# Designing a minibinder for ubiquitin-fold modifier-conjugating enzyme 1

Target: MSSEGAVDHLPSMKYLAGPRDKVDWENRLTEEFLALINICESNKNEGKDWFTIEPTADGLKWSGKCWFYHEMKKYEFDYEFELPVSYPLTPPEILIPSLDGKTAKMYRGGAICMTDHFYPLWKKHVPKFGIIHALVLGLAPWLAAEVPDLVGKNLI

Starting binder: SLSEETREELRELADELYESIEELAEFYREHSSSGSGGDSEEAQEELDNIQDKILDIMERMEELLNQ

Structure prediction before any mutation:
């Protein structure tokens, strides 16, 4: 194995491989785990934990807990997503079922509405973007924008 | 294992990342209230700058973790 490839591969994704691409999917999934671990370790070192995540064995279904602090209170939600058939060409649709119906920034079933700007950003960076980018550029800013509003409306 | 200098830089990057995510959320709040228009050229430039900053931070974190 070339040392150059090992040095350059965290946390950016290089494999354009979906769940049905067998060995290439296993390589892609390894990239996804490494990227997630790197951010999780950095966040823990700073006391900036805001999510946990775990997949099913095949890497198709993912779930965890996410947090946001507002006015010194911690707001915690279960979130989940399934990778689309066209992943990584299409980003995952992240669900927060407990918030279903509570905000206009959410589709039925609890799928958060990522802004019109996230999807073009994702497409521009295929295959480099992965699950960590959907969390950092999609979920995190959604929580930061929506949790204060929901609290202010007494809906959470 | 990581050196203490590297851990310190990762700490600073994590702080910057958190702040940039808050900045992006504020952008979304400011531009979601219109409901009827697309973003101005100025708003699009602001969004691009915030997103690029987040990506740069993540790339720097990657670089440090690969030393």
């Amino acid at each position: 194995m070339s040392s150059e490839g090992a040095v350059d591969h965290l946390p950016s994704m290089k494999y354009l491989a979906g769940p049905r691409d067998k060995v290439d999917w296993e390589n892609r999934l390894t990239e996804e785990f490494l990227a997630l671990i790197n951010i999780c370790e950095s966040n823990k070192n700073e006391g900036k934990d805001w999510f946990t995540i775990e997949p099913t064995a095949d890497g198709l279904k993912w779930s965890g807990k996410c947090w946001f602090y507002h006015e010194m209170k911690k707001y915690e939600f279960d979130y989940e997503f399934e990778l689309p058939v066209s992943y990584p060409l299409t980003p995952p649709e992240i669900l927060i079922p407990s918030l279903d119906g509570k905000t206009a920034k959410m589709y039925r079933g609890g799928a958060i509405c990522m802004t019109d700007h996230f999807y073009p950003l994702w497409k521009k960076h295929v295959p480099k973007f992965g699950i960590i980018h959907a969390l950092v550029l999609g979920l995190a800013p959604w929580l930061a924008a929506e949790v204060p509003d929901l609290v202010g409306k007494n809906l959470i | 294992s990581l050196s203490e200098e590297t851990r310190e830089e990762l700490r600073e990057l994590a702080d910057e990342l958190y702040e940039s995510i808050e900045e992006l959320a504020e952008f979304y709040r400011e531009h979601s209230s219109s409901g009827s228009g697309g973003d101005s050229e100025e708003a699009q430039e602001e969004l691009d700058n915030i997103q690029d900053k987040i990506l740069d931070i993540m790339e720097r974190m990657e670089e440090l973790l690969n030393q």

Every structure here is modelled, and every verdict on binding is a prediction drawn from the modelled interface, not a measurement.

## The middle and margins of the interface

Gln51, in the binder's second helix, rests against target Leu121. Will Q51L let the binder engage the target more strongly? No, much less strongly, by prediction, so the starting design remains the incumbent, the best so far. The model cannot place the variant reliably. Leucine looks a natural partner for leucine, but the site may need glutamine's polar amide.

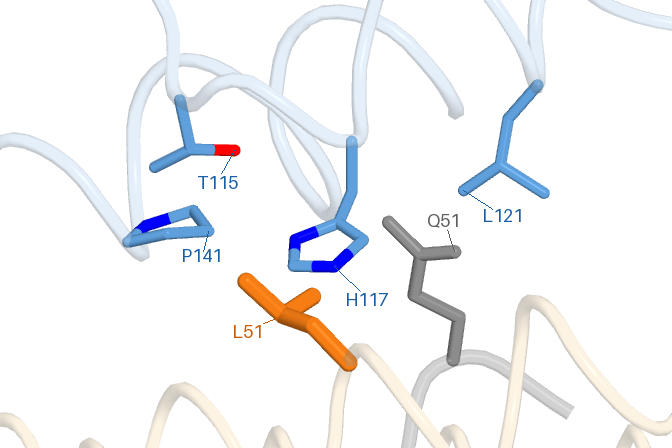
Q51L near target His117 and Leu121, with the old side chain gray, the new one orange and target residues blue. Only one of the repeated predictions is pictured each time, with dashes for its possible hydrogen bonds; the text follows the consensus of the predictions, so the two can differ.

Binder Glu22 grazes target Phe68 and Ala144, while binder Asn66 hydrogen-bonds to the backbone of target Leu10. How do E22T and N66D together change affinity? They probably lower it sharply, and no dependable complex emerges. Aspartate lacks asparagine's hydrogen-bond donor and threonine is a poor helix former, so either could be responsible.

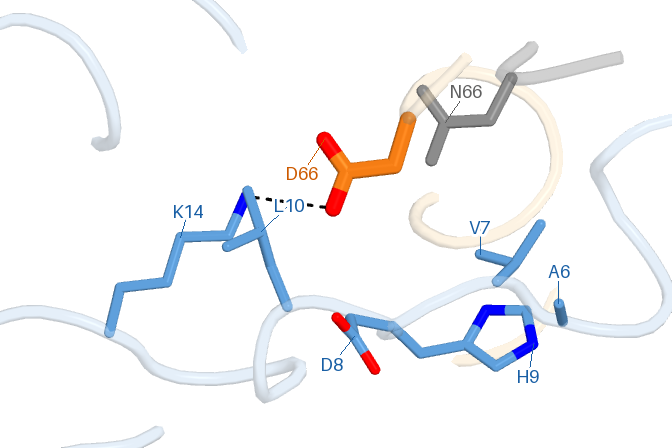
N66D near target His9 and Leu10.

The next round pairs R7S, where arginine brushes target Asn45, with Q51W, at the contact with target Leu121. What would you expect for binding? The prediction is much weaker binding, with no settled pose. Tryptophan may crowd the site and, like leucine, removes the amide, though R7S could also contribute.

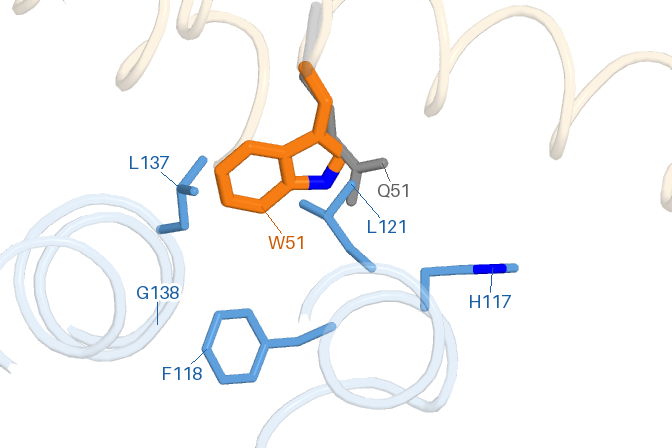
Q51W laid onto the earlier pose, near target His117, Leu121 and Leu137.

Leu24, in the binder's first helix, lies against target Pro141, and Ser32, in its loop, skims target Lys105. Keep L24E with S32F, or cut them? Cut; predicted binding worsens greatly and the placement becomes uncertain. Burying a charge against proline is a plausible cost, but the new phenylalanine is not tested separately.

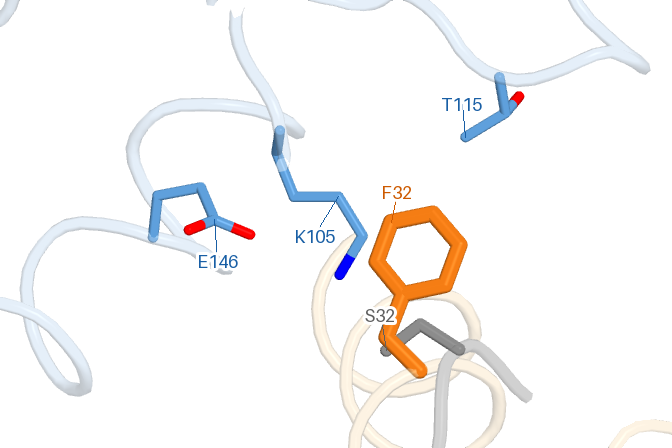
S32F laid onto the earlier pose, near target Lys105.

## Along the two helices

Binder Ile54 nestles against target Leu137. Will I54F give a stronger hold? No, the modelled hold is far weaker, and the pose is unreliable. Both side chains are hydrophobic, so shape is the likelier problem: a rigid ring may not fit where isoleucine does.

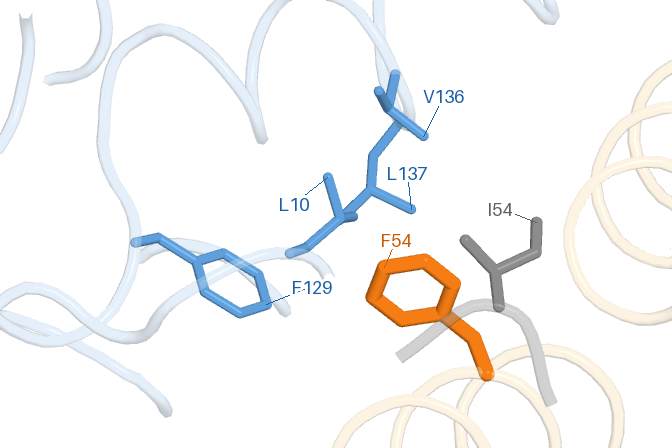
I54F near target Phe129, Val136 and Leu137.

Binder Ala25 sits against target Pro141, Ala144 and Ala145. Binder Glu62 meets target Leu10 and Pro11 and hydrogen-bonds to the backbone of Ser12. How does A25I with E62R affect affinity? It probably falls steeply, and the model finds no convincing arrangement. Added bulk at 25 and reversed charge at 62 are both suspects.

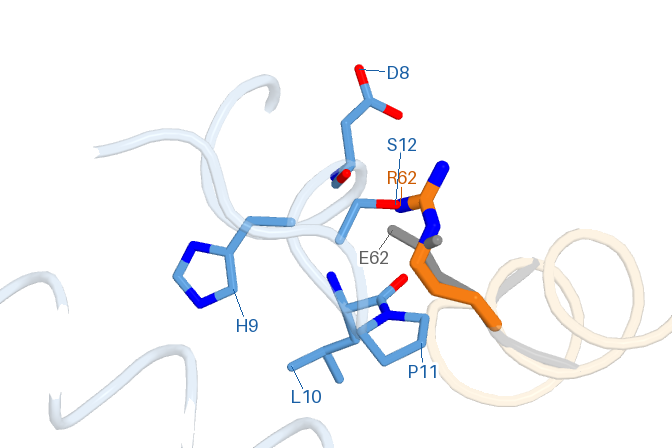
E62R laid onto the earlier pose, near target Leu10, Pro11 and Ser12.

Binder Leu55 leans on target Phe129. What might L55E do to the strength of binding? Probably weaken it greatly. No trustworthy pose results, perhaps because a carboxylate would have to shed water to sit against the aromatic ring.

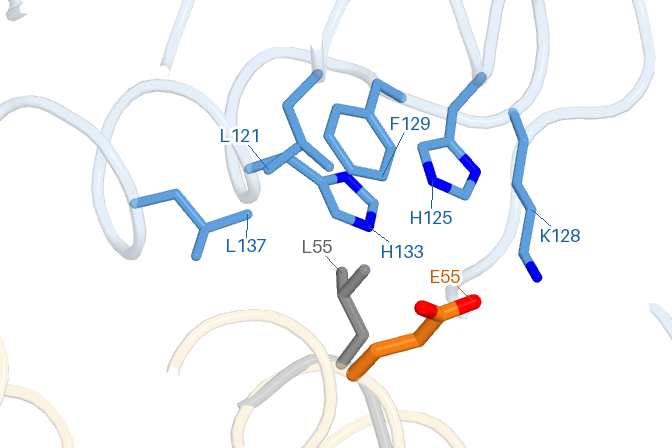
L55E laid onto the earlier pose, near target Phe129 and Leu137.

Binder Glu22 has only glancing contact with target Phe68 and Ala144. Is E22W one to keep? Cut it; expected binding is far worse, and the binder's position is in doubt. A nearby aromatic residue does not guarantee room for an indole, though the contacts leave the cause open.

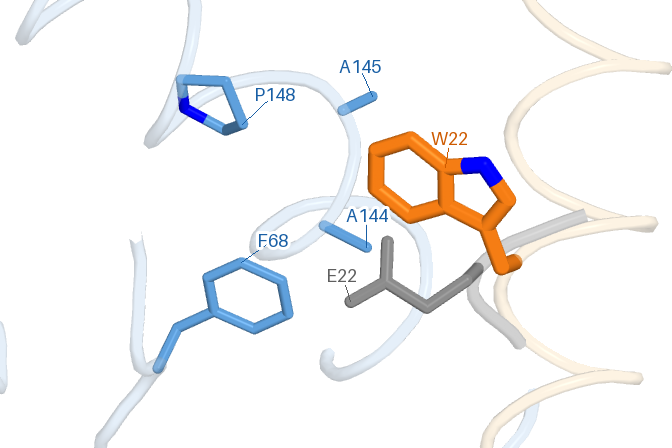
E22W near target Phe68 and Ala144.

Binder Arg11 forms a salt bridge with target Glu46, and binder Ile54 contacts target Leu137. Will R11T with I54L bind more strongly? No, the prediction is much weaker, with no reliable complex. Threonine cannot make the salt bridge and leucine branches differently from isoleucine, so either loss could matter.

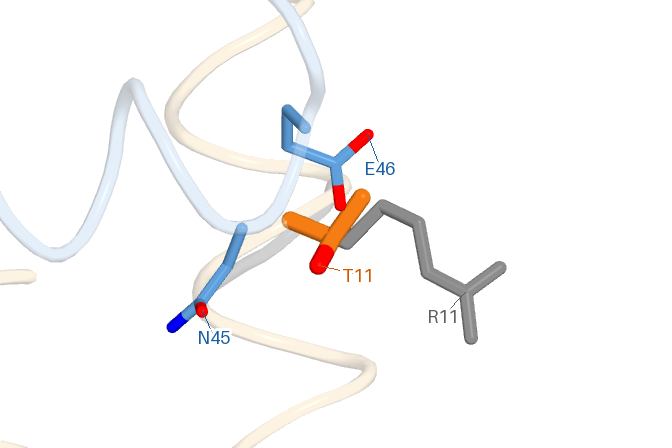
R11T laid onto the earlier pose, near target Asn45 and Glu46.

## The first helix and its surroundings

Binder Arg29 hydrogen-bonds to the backbone of target Ala144 and lies over Ala145. How does R29I alter affinity? It probably lowers it a great deal, leaving the pose unresolved. Isoleucine's side chain has no donor for a backbone carbonyl, which may explain the loss.

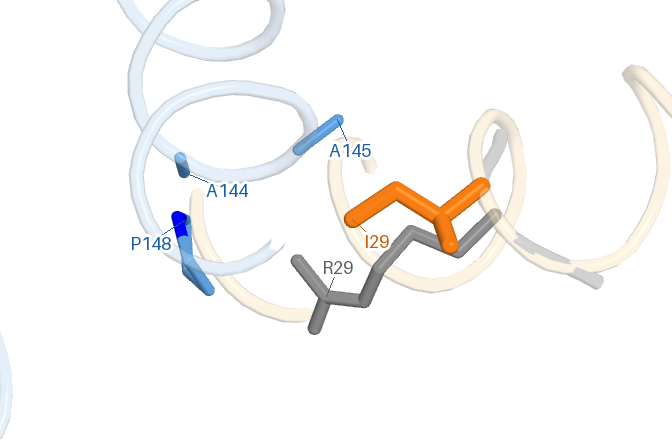
R29I laid onto the earlier pose, near target Ala144 and Ala145.

Binder Ala25 presses its methyl group against target Pro141, Ala144 and Ala145. What would you expect from A25G? Predicted binding strengthens greatly, and this variant becomes the incumbent. Glycine only grazes those residues, while binder Arg29 gains a hydrogen bond to the backbone of target Ala145. Glycine usually destabilizes a helix, but here removing the methyl may let binder and target settle closer. That would also fit the poor showing of the pair containing A25I.

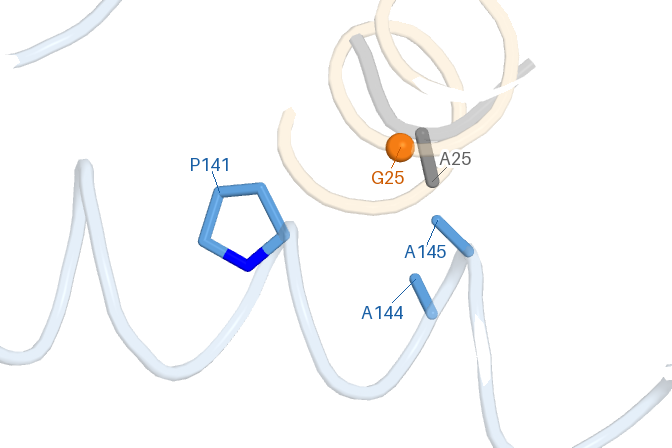
A25G near target Pro141, Ala144 and Ala145.

His31, in the binder's loop, brushes target His117, and Met61, in its second helix, rests on target Ser42. Keep or cut H31Y with M61V? Cut; modelled binding is far worse and the pose is no longer dependable. Valine has less reach than methionine and favors helices less, but the tyrosine may share the blame.

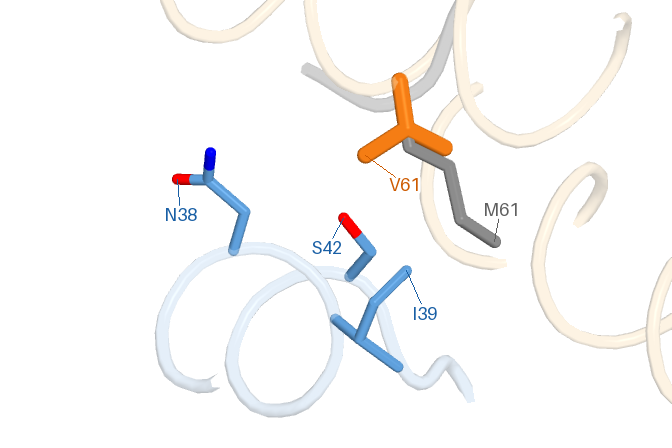
M61V laid onto the earlier pose, near target Asn38, Ile39 and Ser42.

Binder Ala14 now just reaches target Ser42 and Asn43, while binder Tyr28 lies against target His117 and Pro141. Will A14W with Y28I engage the target more strongly? Yes, by prediction, and both changes join the incumbent.

Trp14 spreads across target Ile39, Ser42, Asn43, Glu46 and Trp50 and hydrogen-bonds to Ser42. Ile28 keeps tyrosine's partners and adds target Ala145. Binder Leu17 gains contact with target Trp50, and binder Tyr18 meets target Lys48 and hydrogen-bonds to Asn43. In exchange, binder Asp39 loses its hydrogen bond to target His117, and binder Met58 leaves target Ile39 and Ile132. The indole plausibly fills empty space, but the credit belongs to the pair.

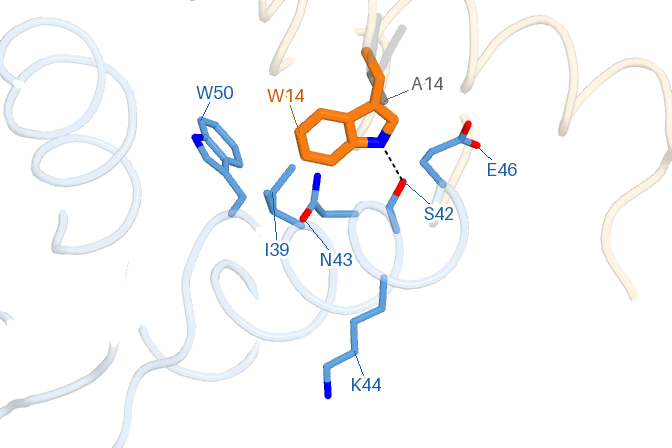
A14W near target Ile39, Ser42, Asn43, Glu46 and Trp50.

## Around target Pro141 and the N-terminal loop

Binder Ile21 contacts target Trp50, Ala140 and Pro141. Binder Glu62 now lies against target Leu10 and Pro11 and hydrogen-bonds to Asn38. What does I21L with E62R do to affinity? It probably lowers it sharply, so the incumbent stands. Leu21 keeps the same partners, but Arg62 retains only Pro11. Binder Glu22 also leaves target Phe68, and binder Leu47 leaves target His117. Suspicion falls on E62R, now in another losing pair, though it is never tested alone.

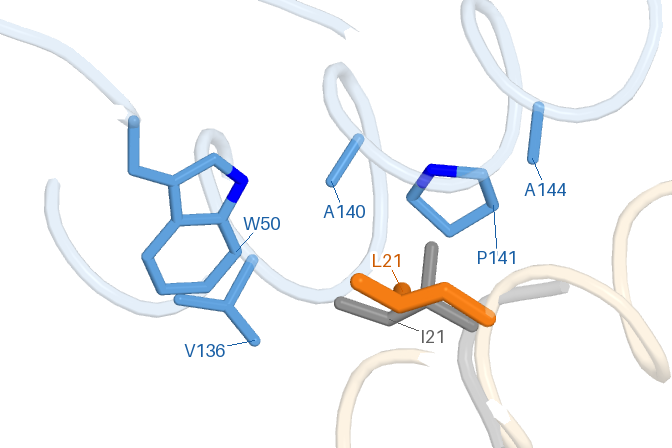
I21L near target Trp50, Ala140 and Pro141.

Binder Glu59 touches and hydrogen-bonds to target His9. What, if anything, would E59Q do to binding? Probably nothing, and it is not carried forward. Gln59 trades His9 for contact with target Leu10, suggesting that neither the charge nor that hydrogen bond is essential.

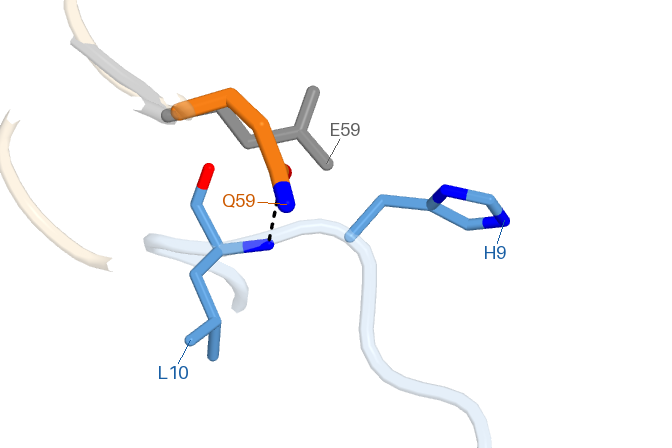
E59Q near target His9 and Leu10.

Binder Glu22 rests on target Phe68, and binder Leu24 on target Pro141. Is E22S with L24Y a keep, a cut, or a matter of indifference? Indifference; predicted binding is about level, and the incumbent stays. Ser22 merely skims target Ala144, while Tyr24 keeps Pro141 and adds packing and a hydrogen bond with target His117. A gain may offset a loss, or both may matter little.

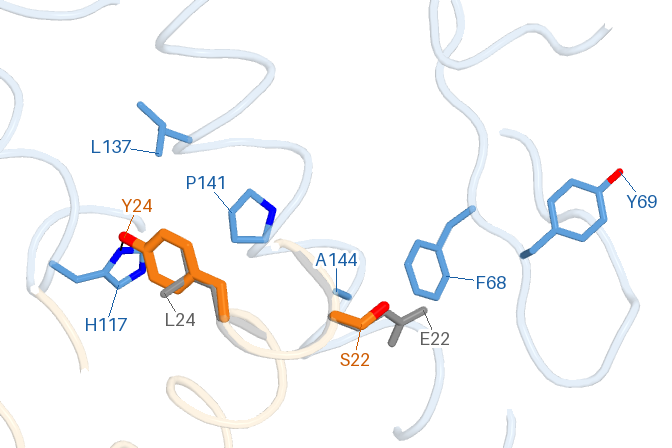
L24Y and E22S near target Phe68, His117, Pro141 and Ala144.

Binder Met58 lies against target Pro11 and Val136, and binder Glu62 contacts target Leu10, Pro11 and Asn38. Will M58L with E62Q tighten the hold? No, it is expected to be about the same, and neither change is kept. Leu58 preserves methionine's contacts. Gln62 keeps Pro11 and hydrogen-bonds instead to the backbone of target Ala35, while binder Met61 and Leu65 reach target Ile39. These similar side chains seem to do equivalent work.

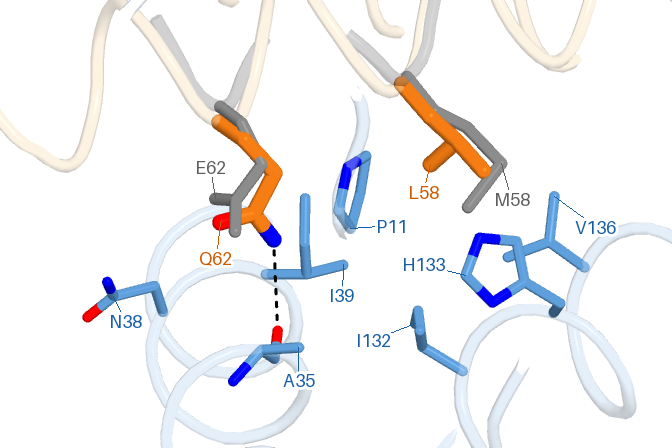
E62Q and M58L near target Pro11, Ala35, Asn38 and Val136.

## What the target wants

The best design carries A14W, A25G and Y28I. It has a confidently modelled interface and is predicted to bind far better than the start.

Final binder: SLSEETREELRELWDELYESIEELGEFIREHSSSGSGGDSEEAQEELDNIQDKILDIMERMEELLNQ

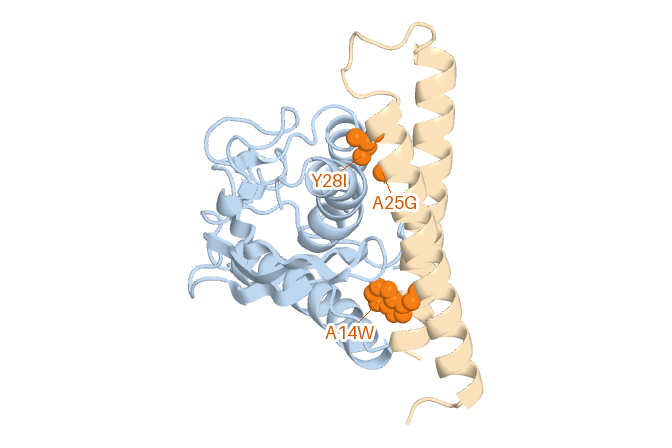
The final complex, with the target pale blue, the binder pale orange and side chains that differ from the start as orange spheres.

On the binder's first helix, the predictions favor glycine at 25, facing target Pro141, Ala144 and Ala145, and arginine at 29 to hydrogen-bond to the backbone there. They favor Trp14, beside target Ile39 and Trp50, together with Ile28 over Pro141. The best model also retains nonpolar contacts from binder Ile21 and Leu24, and the salt bridge from binder Arg11 to target Glu46.

On the second helix, they favor Gln51, which in the final model hydrogen-bonds to the backbone of target His117. Aliphatic side chains suit binder positions 54, 55 and 58, against target Leu137, Phe129, Val136 and Pro11. Glutamate or glutamine appears acceptable at 59 and, alongside M58L, at 62.

The predictions argue against leucine at binder position 51, phenylalanine at 54, glutamate at 55, tryptophan at 22 and isoleucine at 29. Tryptophan at 51, arginine at 62, glutamate at 24 and isoleucine at 25 also look unpromising, although that evidence comes only from paired changes.